Mutating a minibinder against an MPN domain-containing protein

The target was an MPN domain-containing protein from the PVC group.

Target sequence: MDPHPSYVPECSDTPLTVKELPQEMQPREEFARRGAANVADEVLLAILLRTGVPGKNVTELARELLRRYKGLANLCHAEFEELRNLKIKGLGTVKCMELAAALEISRRALTHQQRHDSRDDACPVREPESVYRLLAPLARGLQQEVFWTVLLNTKNRLIGQPIETTRGLLDTSPVHPREVFAKAVRYSAASVILAHNHPSGDPTPSKEDIDITRRLIEAARILGIRVLDHLIVGKPSPTSPGFVSLRERNLVSFT

Starting binder: QRSAEDILYDYFAENGLIPLFRRLLRVFKSRNGDGPDEESFTSYFELFAYLFGDDDDLLRILRRA

All structures and binding changes here were predicted by computer, and none was measured at the bench.

The first step, Y11->T/V27->F in the binder, was predicted to bind worse than the starting design. Y11 in helix 1 had only grazed target R178, while V27 in helix 2 had rested on target L223. The variant could not be placed reliably, so the cause was unclear. The starting design remained the template, the best design so far.

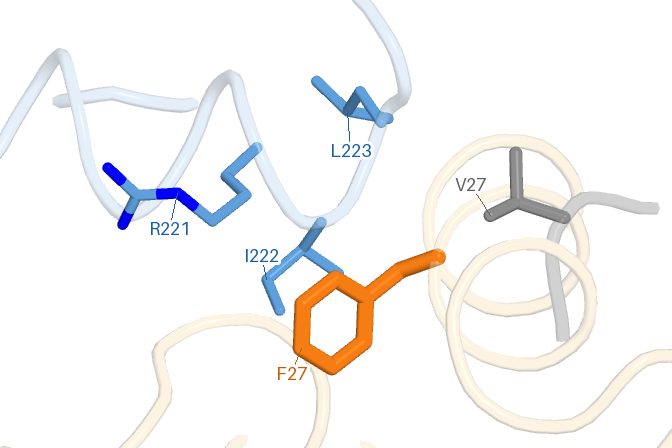
V27->F overlaid on the earlier pose near target R221, I222 and L223, with the old side chain gray, the new one orange and target residues blue. Here and below, any dashes link polar atoms that lie close in one sampled model; a bond that most other predictions lack is treated as absent in the text.

L17->E/L47->R was predicted to bind much better. In helix 2, L17 had simply lain against target R178, whereas glutamate kept that contact and added a salt bridge. In helix 3, R47 touched target I222 as leucine had, and elsewhere binder E14 paired with target K70. Matching the charge of R178 probably contributed, though neither mutation was tested alone. This became the template.

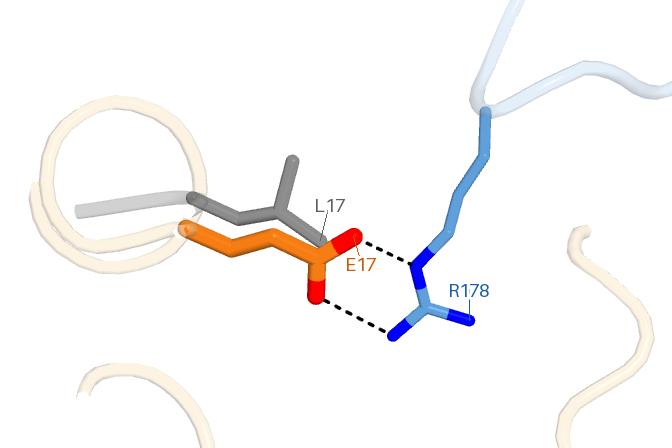
L17->E beside target R178, with the old binder overlaid on the new pose.

E17->D/R47->I scored far below the new template. Aspartate kept the charge facing target R178 but shortened its reach, and isoleucine replaced the long arginine on target I222 with a branched, uncharged group. No dependable pose emerged to show which mattered.

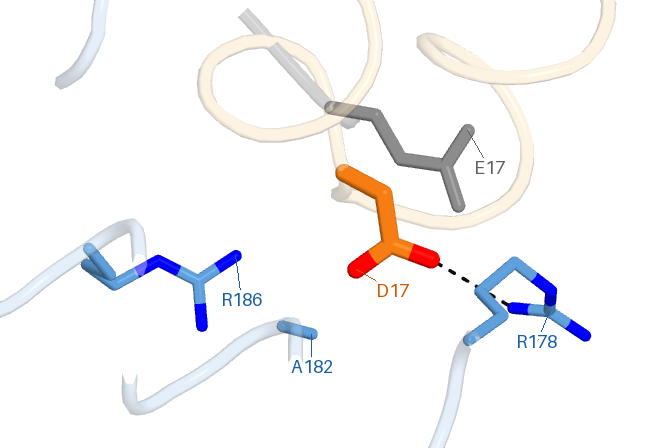
E17->D with target R178, A182 and R186.

G16->D/L20->F was expected to be a stronger binder. In helix 2, L20 had leaned on target V185, while the phenylalanine spread across R178, F181, A182, V185 and L223. Loop residue 16 stayed peripheral, brushing target N74 before and R186 after. The ring's fuller coverage of a largely nonpolar patch seemed the likelier cause, and both mutations entered the template.

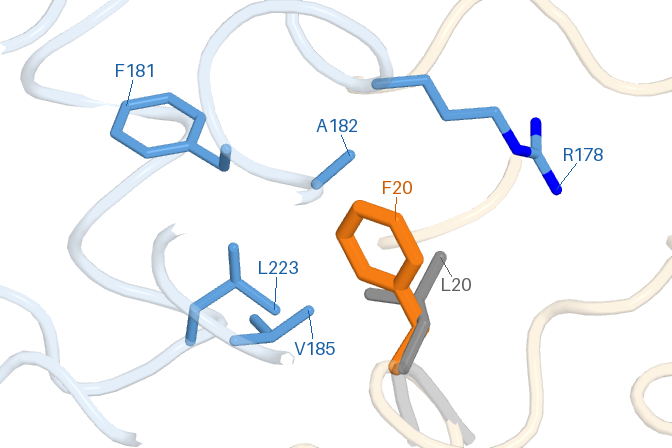
L20->F among target R178, F181, A182, V185 and L223.

E17->K/F52->T was expected to hurt badly. Lysine put a positive charge where E17 had paired with target R178. Threonine removed a loop aromatic that had covered target P177, R178, F181, A219, I222 and L223. Charge repulsion and lost packing were both plausible, but the variant's pose was too uncertain to confirm either.

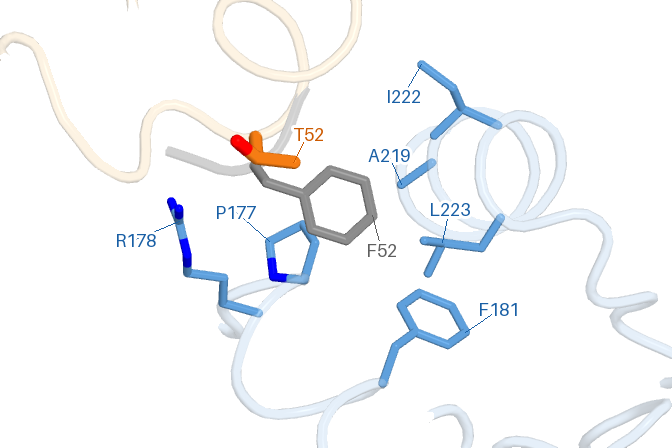
F52->T overlaid on the earlier pose, with target P177, R178, F181, A219, I222 and L223.

E17->Q/R23->G was predicted to bind much worse. Glutamine still lay against target R178 but could not form the salt bridge. R23 in helix 2 had touched target V185, L223 and I225 and hydrogen bonded to the backbone of A189, L223 and G224. Glycine held none of these and may also have loosened the helix. Binder D54 picked up a salt bridge to R178 as D55 lost one.

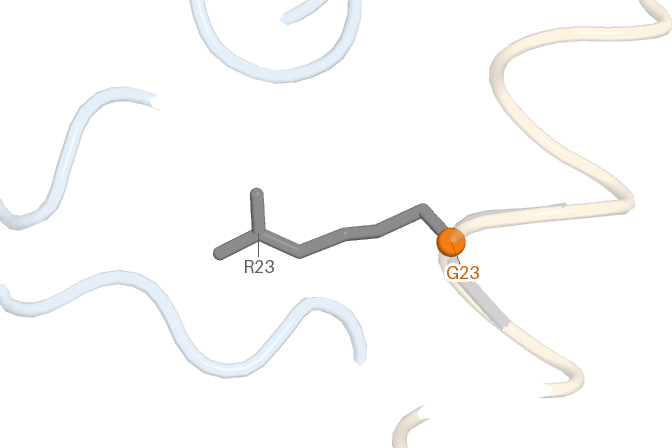
R23->G, with the old binder overlaid on the new pose and no target residue near enough to draw.

V27->S/R47->W scored well below the template. V27 had been at the fringe of target I222, L223 and G224, and serine made the position small and polar. Tryptophan put a rigid ring where the flexible R47 had met I222. Without a trustworthy pose, the drop could not be traced to particular contacts.

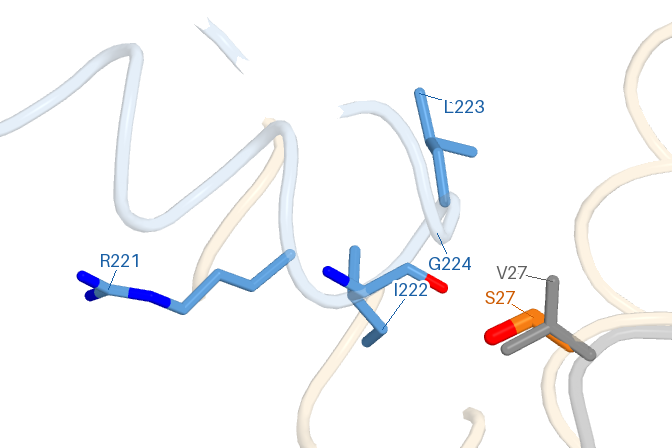
V27->S overlaid on the earlier pose, near target R221, I222, L223 and G224.

E17->I/R23->K was expected to be a far weaker binder. Isoleucine gave up the salt bridge and hardly reached target R178. Lysine preserved the charge at position 23 but kept only the contact with target L223, without the backbone hydrogen bonds. Binder P19 also left target V185 and R186. Lost polar interactions at either mutated site could have been responsible.

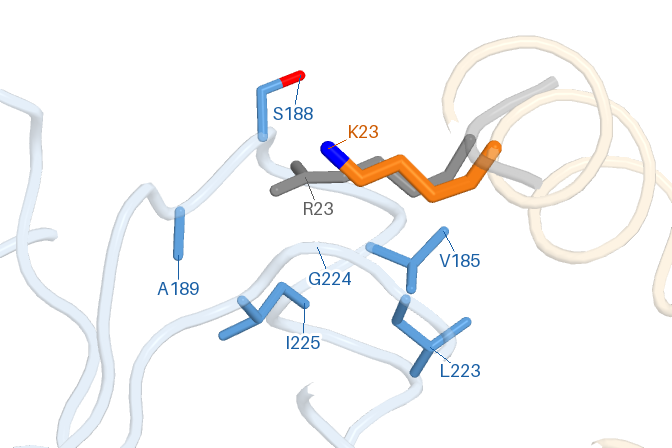
R23->K with target V185, S188, A189, L223, G224 and I225.

R23->E/L51->Q was predicted to bind worse. Glutamate touched only target V185 and, unable to donate hydrogen bonds from its side chain, could not replace arginine at the target backbone. In helix 3, Q51 stayed on target A219 and I222 but lost leucine's contact with E218. The missing hydrogen bonds, or a polar amide on a nonpolar surface, may have been the cost.

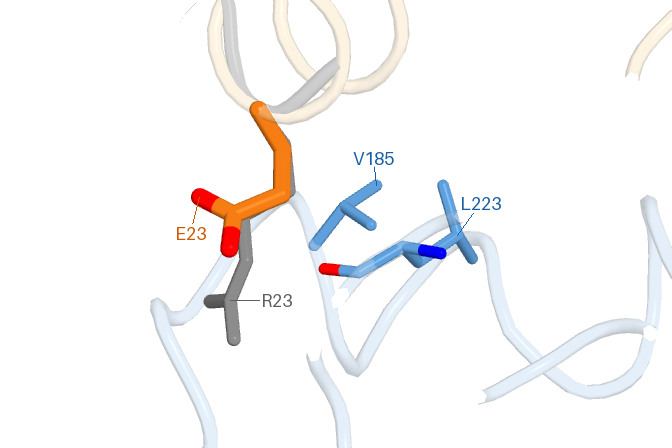
R23->E near target V185 and L223, with the old binder overlaid on the new pose.

L24->W/R31->Q, both in helix 2, was expected to hurt considerably. L24 had sat against target L223, but the larger tryptophan only skimmed I222 and L223, suggesting a poor fit. Glutamine lost the hydrogen bond from R31 to the backbone of target R221. Binder Y44 also lost its bond to the I222 backbone, and a new salt bridge from binder R47 to target E218 evidently did not compensate.

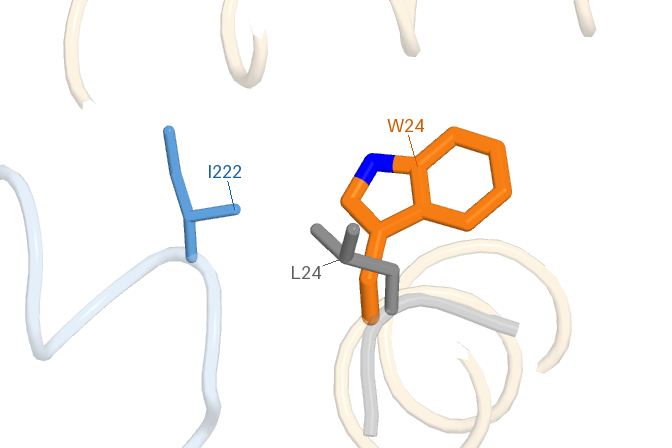
L24->W beside target I222, with the old binder overlaid on the new pose.

D16->W/R31->Y scored far below the template. D16 had made only glancing contact with target R186, while R31 had bonded to the backbone of target R221. Both charged residues became bulky aromatics, and the model found no convincing placement. This second replacement of R31 hinted that its bond mattered, without isolating it.

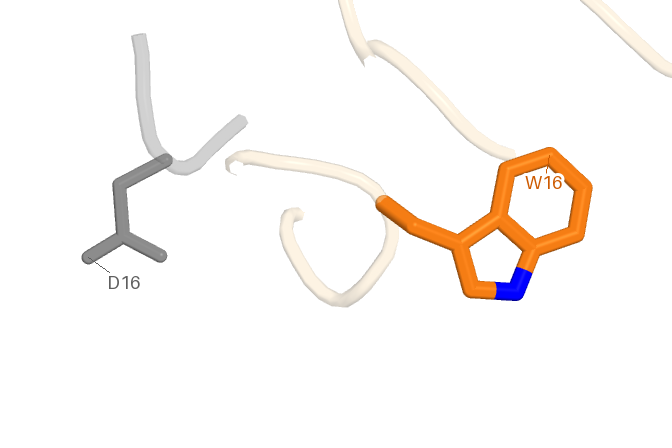
D16->W overlaid on the earlier pose, with no target residue within drawing range.

F48->M/L51->V, both in helix 3, was expected to be a weaker binder. F48 had lain against target R178, whereas methionine met I222 instead. V51 kept leucine's contacts with target E218, A219 and I222 and added a backbone hydrogen bond to R215. Elsewhere, binder F20 slipped off target F181. Losing an aromatic face against the arginine was one possible explanation.

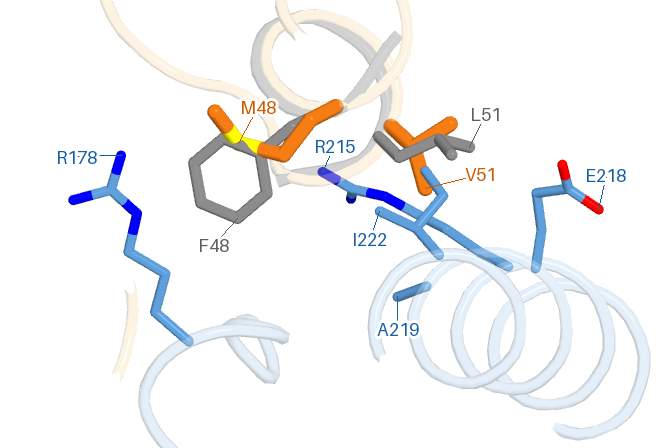
L51->V and F48->M with target R178, R215, E218, A219 and I222, the old binder overlaid on the new pose.

E17->D/F20->V was predicted to bind far worse. Aspartate retained the salt bridge to target R178, though not glutamate's packing against it. Valine only grazed target V185 and L223, leaving most of the patch under F20 uncovered. A salt bridge alone therefore seemed insufficient when the packing around it was stripped away.

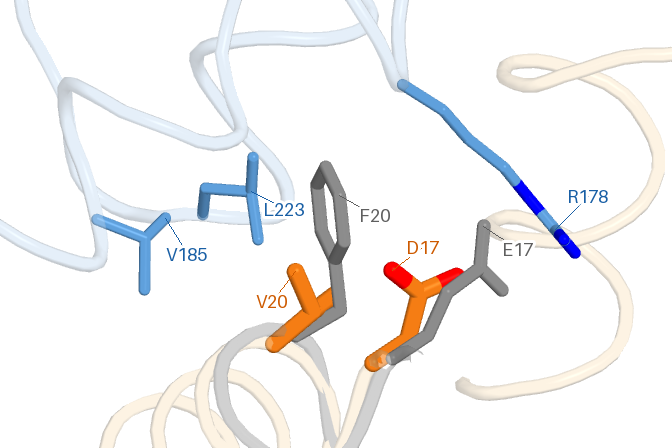
F20->V and E17->D with target R178, V185 and L223, the old binder overlaid on the new pose.

G35->V/L51->A was expected to help. Loop residue 35 had no lasting contact with the target in either form. Alanine kept leucine's contact with target A219 but gave up E218 and I222, and binder P19 gained target H77. The contacts did not readily explain the improvement, though a smaller side chain may have eased the fit. The pair joined the template.

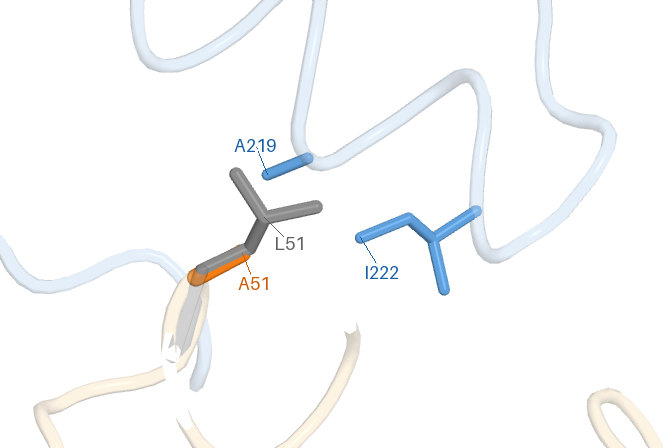
L51->A near target A219 and I222, with the old binder overlaid on the new pose.

L24->I/F48->A scored below that template. Isoleucine met target I222 in place of L223, and alanine lost the ring's contact with target R178 while scarcely reaching I222. Binder P19 came off target V185 and R186, and binder R23 lost its bond to the A189 backbone. Thinner nonpolar packing may have let the binder shift.

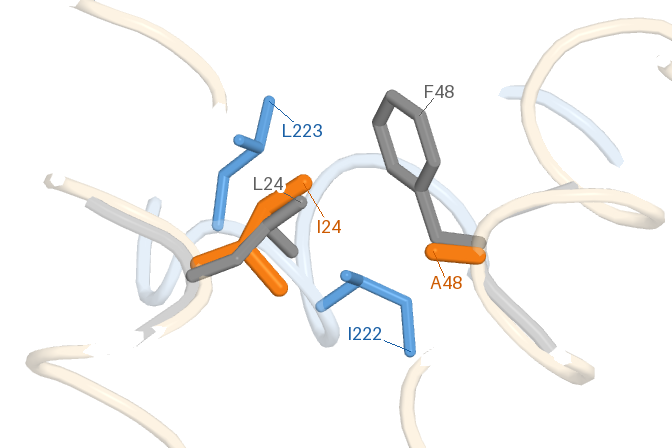
L24->I and F48->A with target I222 and L223, the old binder overlaid on the new pose.

E14->R/R23->Q was predicted to bind about as well as the template, which was retained. In helix 1, E14 had touched target K70, while arginine found no stable partner. Q23 kept the contacts with target V185 and L223 and the hydrogen bond to the L223 backbone, losing those to A189 and G224. Position 23 thus appeared not to need a positive charge, provided that some packing and hydrogen bonding survived.

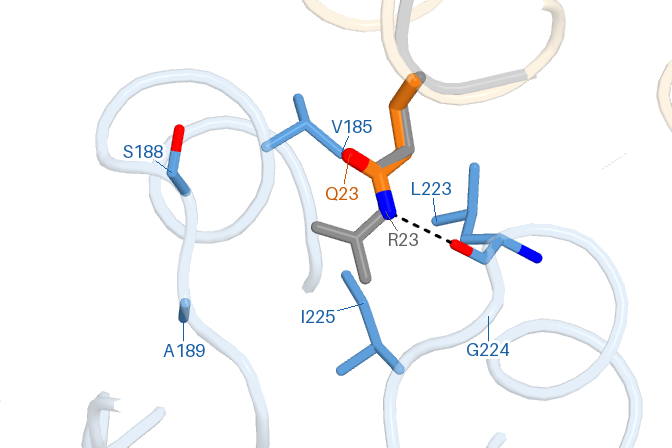
R23->Q with target V185, S188, A189, L223, G224 and I225.

The best design overall carried G16->D/L17->E/L20->F/G35->V/L47->R/L51->A. It was predicted to bind far better than the starting design, with a confidently modelled interface.

Final binder: QRSAEDILYDYFAENDEIPFFRRLLRVFKSRNGDVPDEESFTSYFERFAYAFGDDDDLLRILRRA

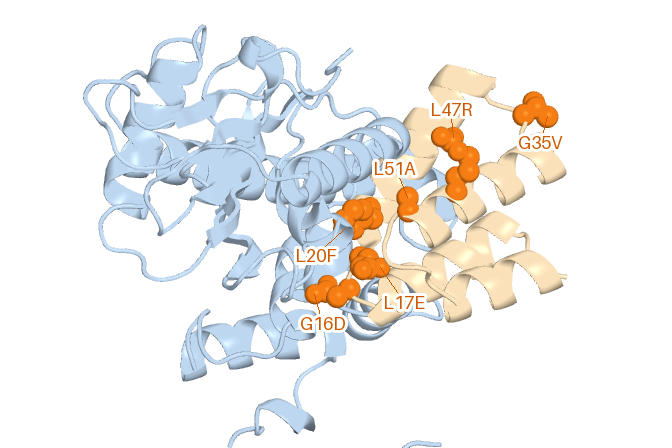
The whole final complex, with the target pale blue, the binder pale orange and side chains that differ from the start as orange spheres.

Mutations always came in pairs, so preferences at single positions remained inferences. The predictions favored building around target R178, with binder E17 providing both a salt bridge and packing, and D55 adding another acid. They favored phenylalanines at binder positions 20, 48 and 52, which between them covered R178 and the nonpolar surface of target F181, V185, I222 and L223. Leucine at 24 suited L223, arginine at 47 suited I222, and alanine was enough at 51 against A219. Along the edge, the predictions favored hydrogen bond donors to the target backbone: arginine or glutamine at 23, arginine at 31 and tyrosine at 44.

The changes to avoid, on the same evidence, were shortening, neutralizing or reversing the acid at 17, replacing the phenylalanines with smaller side chains, putting glycine, lysine or glutamate at 23, and adding bulky aromatics at 16, 24, 27, 31 or 47.